# Edits to a helical minibinder against a single-stranded DNA-binding protein

The target is a single-stranded DNA-binding protein from Acetobacteraceae, possibly one domain of the full protein. The binding site lies mainly on its β-strands, where hydrophobic and polar side chains sit alongside exposed backbone. A 74-residue minibinder meets this surface with its first and third helices.

Target sequence: MNMSSVHVIVGHVGQDAEIVELGNGRKKATISVADTNTWPGEGGQWNEHTTWHKVVTFQKGLVEKLEKAGGKGRLVLINGRLQCRTYEKEGRTIQVWETIVENGGELRFLDSAKS

Starting binder sequence: GEFRRIFEALVELFLRRLRGNPRLAEQARALGRRFRRRASEDPDGEREEYRLIKMFLRESQALLQEAAAERAAQ

Predicted complex (target, then binder):
Amino acid sequence: MNMSSVHVIVGHVGQDAEIVELGNGRKKATISVADTNTWPGEGGQWNEHTTWHKVVTFQKGLVEKLEKAGGKGRLVLINGRLQCRTYEKEGRTIQVWETIVENGGELRFLDSAKS
Amino acid sequence: GEFRRIFEALVELFLRRLRGNPRLAEQARALGRRFRRRASEDPDGEREEYRLIKMFLRESQALLQEAAAERAAQ
């Protein structure tokens, strides 16, 4: 039995995309996306919490888009697959959650192009 | 403006992801109509617009999770 995971994020890119060469001409682009939620608090104040998503793509067209645009501060819509990787570091098991934008997914800037 | 652009992009995405489940797709359409109405009535400032977007996103994503659970149970 296979269950599909679908992860949709709307948020702002934290830093320009990190581009890593993988050999044989392939590249990996990584961005961080701030997913900020707010709600009213007691006394009329606003509370907020930001979740930082690590978003990764290997698709050539999207990597090129991120190379050109950089991304920092841009409003983005992400549709991808949520994935957890684990690895050992100094005797500890580390979990890394990533949203992978692959075939069938989407990474789209929603703010206007700079004018 | 920007709220409308984000909102319509999300509606398009959720309907695309739900096209194999007509019942849940109709629920997403209904949800979209409800939030569109809320936004047109009295959105106050950018913070309220983003709050409405996140509420719509959260409710719509629940429909995706329901669709996934139905597929797994079949």

All structures and binding outcomes are computed predictions, with no measured affinities behind them. Each variant is built on, and compared with, the current lead, which is initially the starting binder.

## 1. Glu2Val and Glu48Trp

The complex bearing Glu2Val and Glu48Trp is predicted to be about as tight as that of the current lead. In helix 1, Val2 only grazes target Leu75, against which the glutamate rests. In helix 3, Trp48 gives up a marginal contact with target Trp46, while binder Arg51 gains contacts with target Thr38 and Trp39. These shifts bring no net benefit, and neither edit is kept.

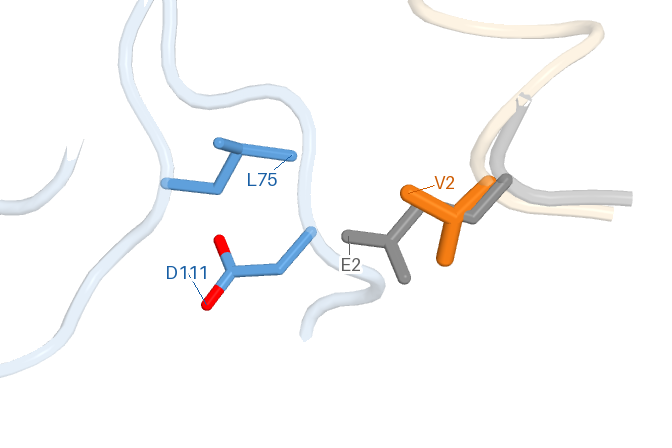
Glu2Val near target Leu75 and Asp111, with the old side chain in gray, the new one in orange and target residues in blue. Each close-up shows one of several predicted models, with close polar atoms joined by dashes; the text follows the consensus of the predictions, so the two can differ.

## 2. Phe14Trp

The Phe14Trp variant is predicted to be severely impaired in binding. Phe14, in helix 1, lies against target Val8, whereas the tryptophan variant cannot be placed reliably on the target. The larger ring may not fit this space, and phenylalanine stays.

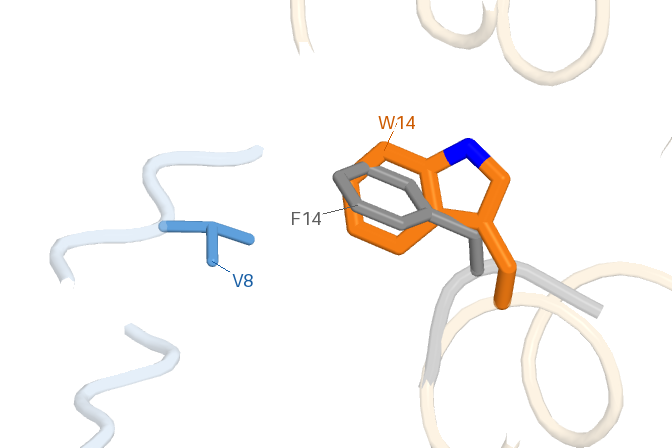
Phe14Trp beside target Val8.

## 3. Tyr50Trp

Following Tyr50Trp, the complex shows improved predicted binding. Tyr50, in helix 3, contacts target His12. Tryptophan keeps that contact and also reaches target Val10 and Leu75, so its broader ring probably covers hydrophobic surface that tyrosine leaves open. This variant becomes the current lead.

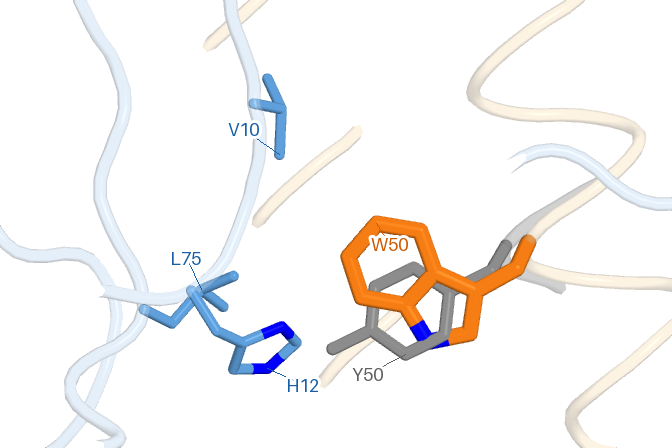
Tyr50Trp with target Val10, His12 and Leu75.

## 4. Ile6Lys

In the Ile6Lys variant, modelled recognition of the target is much poorer. Ile6, in helix 1, nestles against target Leu75 and Leu110; with lysine, no dependable binding arrangement emerges. Placing a charge against these leucines is likely costly, and the edit is dropped.

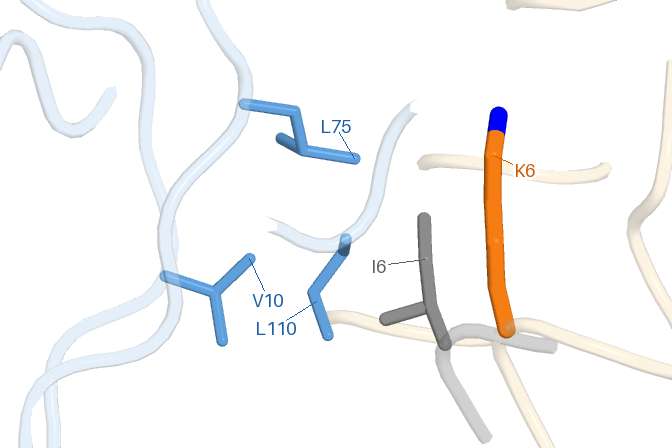
Ile6Lys with target Val10, Leu75 and Leu110.

## 5. Arg58Gln

With Arg58Gln, the computed complex is essentially as tight as with the current lead. Arg58, in helix 3, only brushes target Asn37, and glutamine makes no lasting contact. The positive charge appears to contribute little here, and the current lead stands.

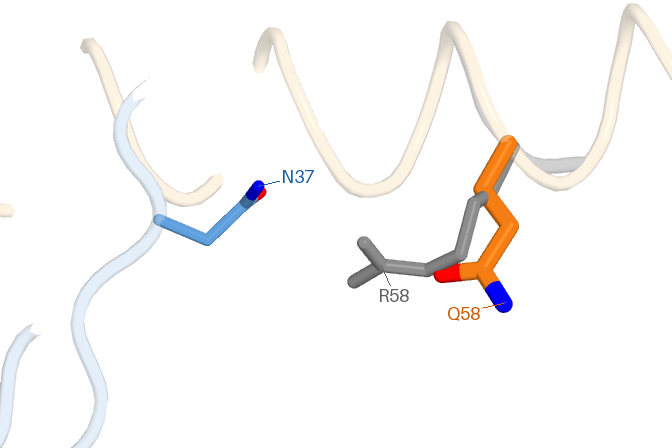
Arg58Gln near target Asn37.

## 6. Arg5Gln and Glu48Val

Predicted binding of the variant with Arg5Gln and Glu48Val is impaired. Position 5, in helix 1, skims target Leu110 with either side chain, while Val48 makes firmer contact with target Trp46 than the glutamate does. These contacts do not explain the decline, and neither edit is carried forward.

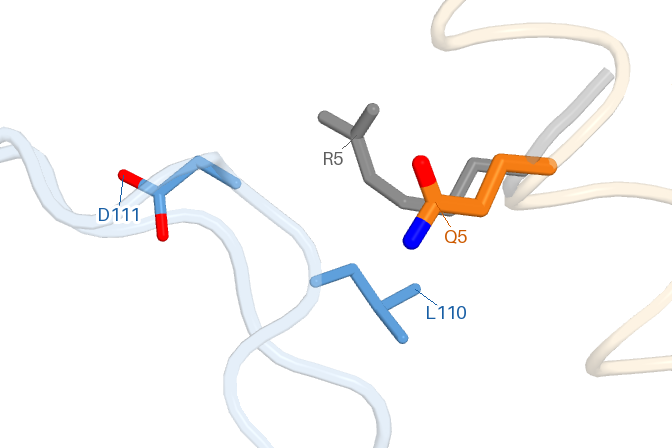
Arg5Gln near target Leu110 and Asp111.

## 7. Ala9Gln and Gln65Tyr

After Ala9Gln and Gln65Tyr, expected binding falls sharply. In the current lead, Ala9 of helix 1 sits just within reach of target Leu77, Arg108 and Leu110, and Gln65 of helix 3 grazes target Val6. The variant's position on the target is uncertain. Either larger side chain could crowd the interface, and both are discarded.

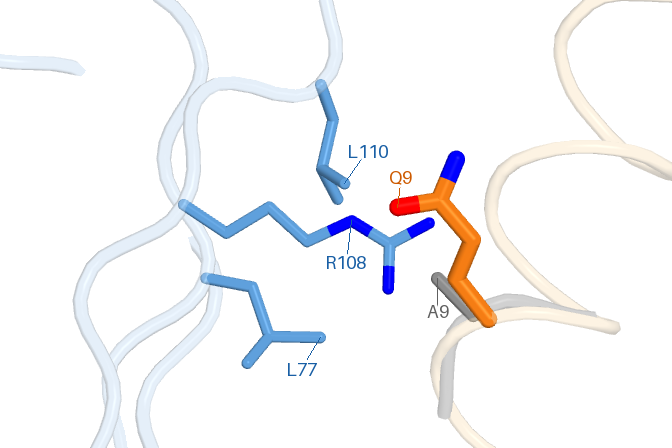
Ala9Gln with target Leu77, Arg108 and Leu110, with the variant laid onto the earlier design's pose.

## 8. Leu13Val

In the Leu13Val variant, predicted recognition of the target is better. In the current lead, Leu13 of helix 1 contacts target Leu77 and Asn79. Valine keeps both and adds target Val8, although binder Trp50 loses contact with target His12. The shorter side chain may let the helix settle more snugly on the strands. The current lead now carries Trp50 and Val13.

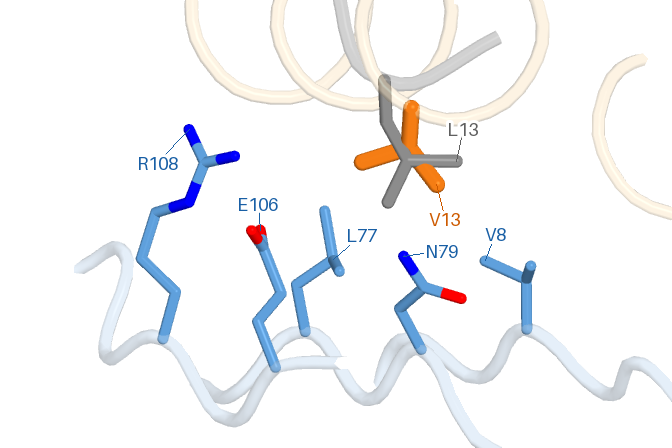
Leu13Val with target Val8, Leu77, Asn79, Glu106 and Arg108.

## 9. Arg17Asn and Lys54Gln

The complex bearing Arg17Asn and Lys54Gln is predicted to be looser than that of the current lead. In helix 1, Asn17 preserves the arginine's contact with target Val6 and hydrogen bond to target Asn79, but loses the bond to the target's Gly104 backbone.

In helix 3, Gln54 gives up the lysine's salt bridge with target Asp35 and hydrogen bond to the target's Val10 backbone. It bonds instead to the backbone of target Thr36, as does binder Trp50, while binder Ala72 leaves target Met3. Losses at either edited position could matter, and neither edit is kept.

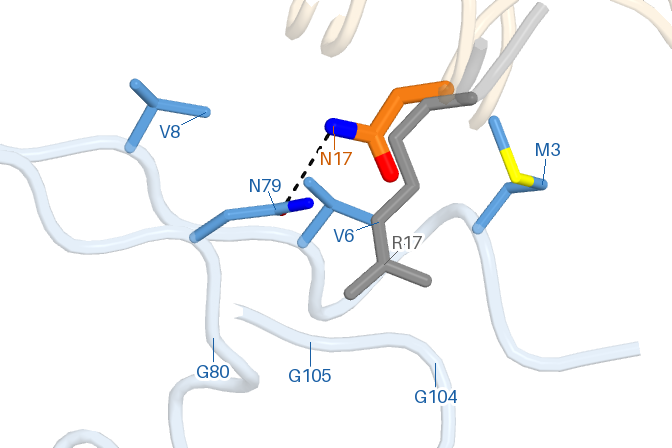
Arg17Asn with target Val6, Asn79 and Gly104 among the surrounding residues.

## 10. Lys54Gln

The variant with Lys54Gln alone is strongly impaired in predicted binding and is set aside. Glutamine again stays against target Asn37 and trades the bonds to target Asp35 and Val10 for one to the Thr36 backbone. A neutral amide seems a poor substitute for a positive charge beside the aspartate. Because the preceding double variant suffers less, its decline cannot be pinned on Arg17Asn.

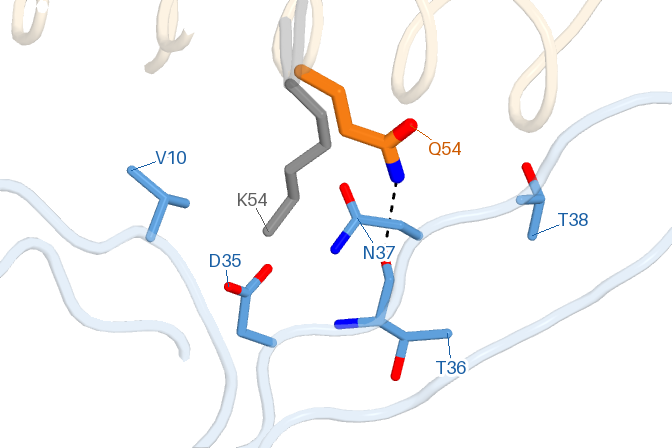
Lys54Gln with target Val10, Asp35, Thr36 and Asn37.

## 11. Arg17Trp

Following Arg17Trp, the modelled complex shows much weaker binding. Tryptophan still contacts target Val6 but forms neither of the arginine's hydrogen bonds, to target Asn79 and Gly104. Binder Val13 also loses target Val8 and Asn79, and binder Ala72 loses target Met3. The rigid ring probably disturbs nearby packing as well as missing these polar partners, so arginine stays.

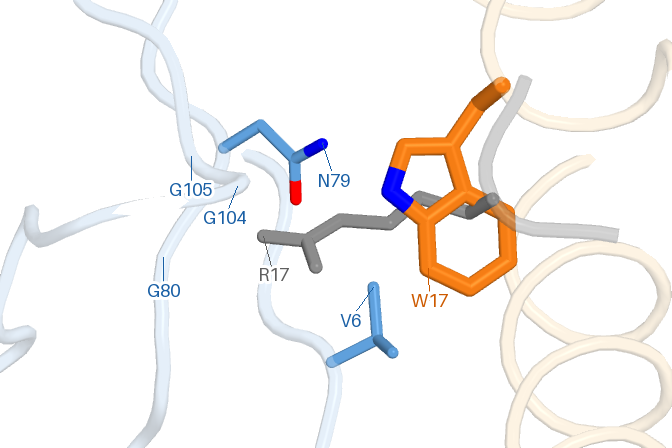
Arg17Trp with target Val6, Asn79, Gly80, Gly104 and Gly105.

## 12. Ala72Leu

In the Ala72Leu variant, computed recognition of the target is poorer. Ala72, near the end of helix 3, rests on target Met3, whereas leucine finds no stable partner. Extra hydrophobic bulk apparently fits this edge less well, and alanine is retained.

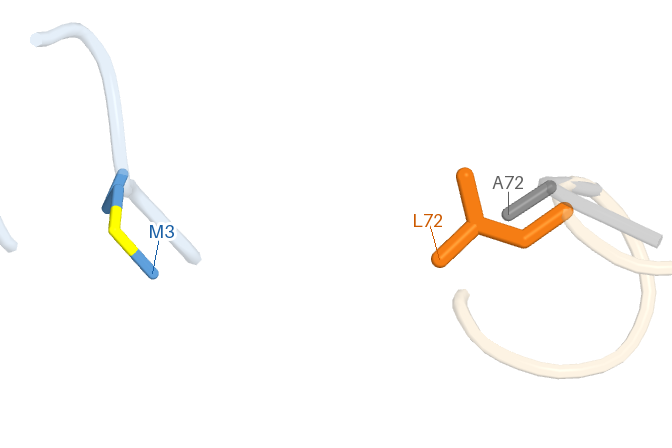
Ala72Leu near target Met3.

## 13. Phe14Ala and Gln61Ile

The complex bearing Phe14Ala and Gln61Ile is expected to be far looser than that of the current lead, and its geometry is unresolved. Alanine removes the ring that covers target Val8. The isoleucine side chain, in helix 3, cannot reproduce the hydrogen bonds of Gln61 to the backbone of target Val6 and Val8. Either loss could be responsible, and both edits are dropped.

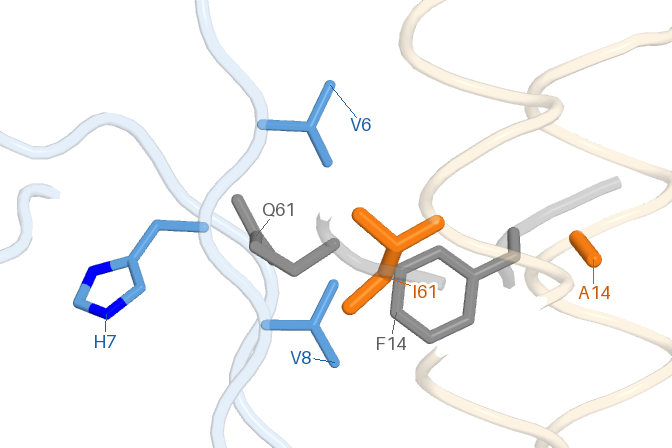
Gln61Ile and Phe14Ala with target Val6, His7 and Val8.

## 14. Lys54His and Ala68Tyr

The variant with Lys54His and Ala68Tyr is greatly impaired in predicted binding. His54 replaces the salt bridge to target Asp35 with a hydrogen bond and loses the bond to the target's Val10 backbone. Tyr68, in helix 3, presses on target Met3 and Ser4, which alanine hardly reaches.

Elsewhere, binder Glu2, Ile6 and Arg47 gain contacts, while binder Leu57 loses target Val10. The result is consistent with a need for lysine's charge and reach, although Tyr68 may contribute. Neither edit is kept.

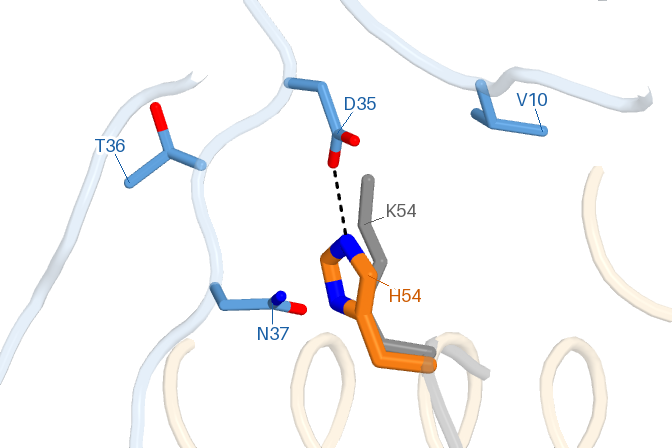
Lys54His with target Val10, Asp35, Thr36 and Asn37.

## 15. Val13Ile and Arg71Met

After Val13Ile and Arg71Met, predicted binding is much weaker. Like leucine just before its replacement, Ile13 contacts target Leu77 and Asn79 but misses Val8. Position 71, in helix 3, has no persistent target contact with either residue. This points toward a tight size limit at position 13, though the paired edit prevents a firm assignment. The current lead stands.

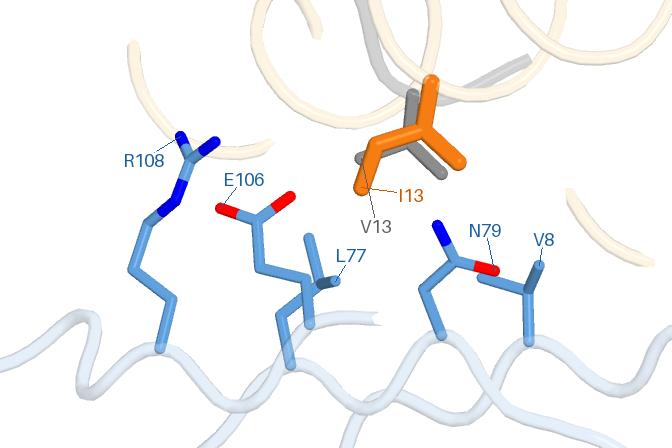
Val13Ile with target Val8, Leu77, Asn79, Glu106 and Arg108.

## 16. Arg16Lys and Gln61Phe

With Arg16Lys and Gln61Phe, modelled recognition of the target is far poorer, and no trustworthy arrangement is found. In the current lead, Arg16 of helix 1 forms a salt bridge with target Glu106, close to the like charge of target Arg108. Lysine preserves the charge with less reach, while the Phe61 side chain cannot hydrogen-bond to the target backbone. Their effects cannot be separated, and both are discarded.

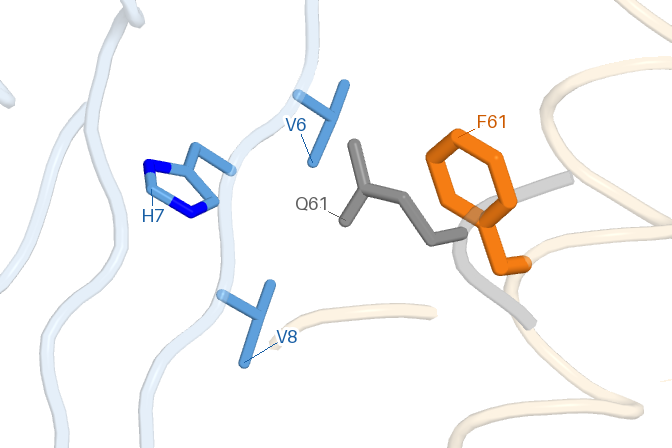
Gln61Phe with target Val6, His7 and Val8.

## 17. Leu57Arg and Gln61His

The complex bearing Leu57Arg and Gln61His is predicted to be tighter than that of the current lead. In helix 3, Arg57 exchanges the leucine's packing on target Val8 and Val10 for a hydrogen bond to the Val8 backbone. His61 preserves the glutamine's bonds to the backbone of target Val6 and Val8, and adds packing on target His7 and Val8.

Binder Trp50 regains target His12 and binder Lys54 now leans on target Val10, while binder Leu10 and Ala72 lose target Val10 and Met3, respectively. Both new side chains plausibly suit the strand's exposed backbone, but neither can be credited alone. Both edits are carried forward.

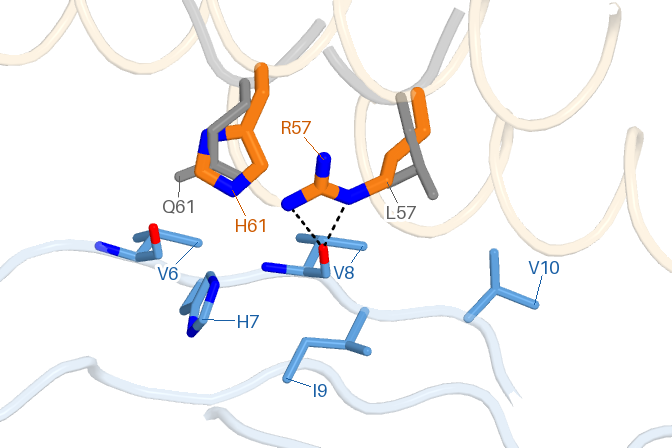
Gln61His and Leu57Arg along the target strand from Val6 to Val10.

## The best design and what the target favors

The best design combines Leu13Val, Tyr50Trp, Leu57Arg and Gln61His. It is predicted to bind far better than the starting binder, with a confidently modelled interface.

Final binder sequence: GEFRRIFEALVEVFLRRLRGNPRLAEQARALGRRFRRRASEDPDGEREEWRLIKMFRRESHALLQEAAAERAAQ

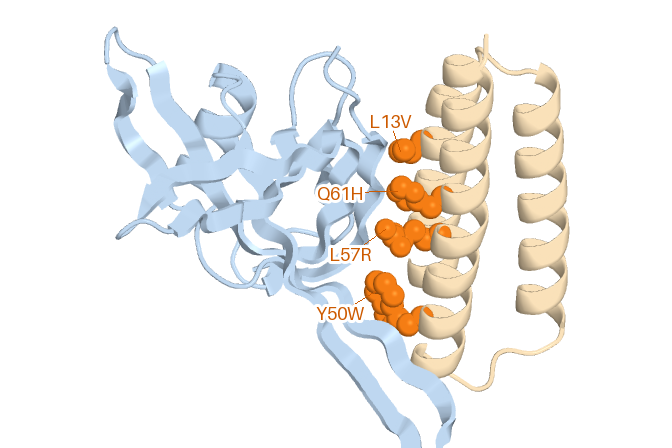
The whole final complex, with the target in pale blue, the binder in pale orange and side chains that differ from the start as orange spheres.

The predictions favor closely fitted hydrophobic side chains over target Val8, Val10, Leu75, Leu77 and Leu110. On the binder, this means isoleucine at position 6, a compact valine at 13, phenylalanine at 14 and a broad tryptophan at 50.

Around this patch, they favor polar side chains that reach specific partners. Binder Lys54 pairs with target Asp35 and the Val10 backbone, and binder Arg17 bonds to target Asn79 and the Gly104 backbone. Binder Arg57 and His61, tested only together, engage the target backbone at Val6 and Val8. Salt bridges from binder Glu12 and Arg16 to target Arg108 and Glu106 are present in both the starting and final models, though their individual value is untested.

The predictions argue against lysine at binder position 6, tryptophan at 14 or 17, loss of the charge at 54 and leucine at 72. Less directly, paired edits caution against extra bulk at 9 or 13 and purely hydrophobic side chains at 61. The edits tried at peripheral positions 2, 48 and 58 offer no predicted gain.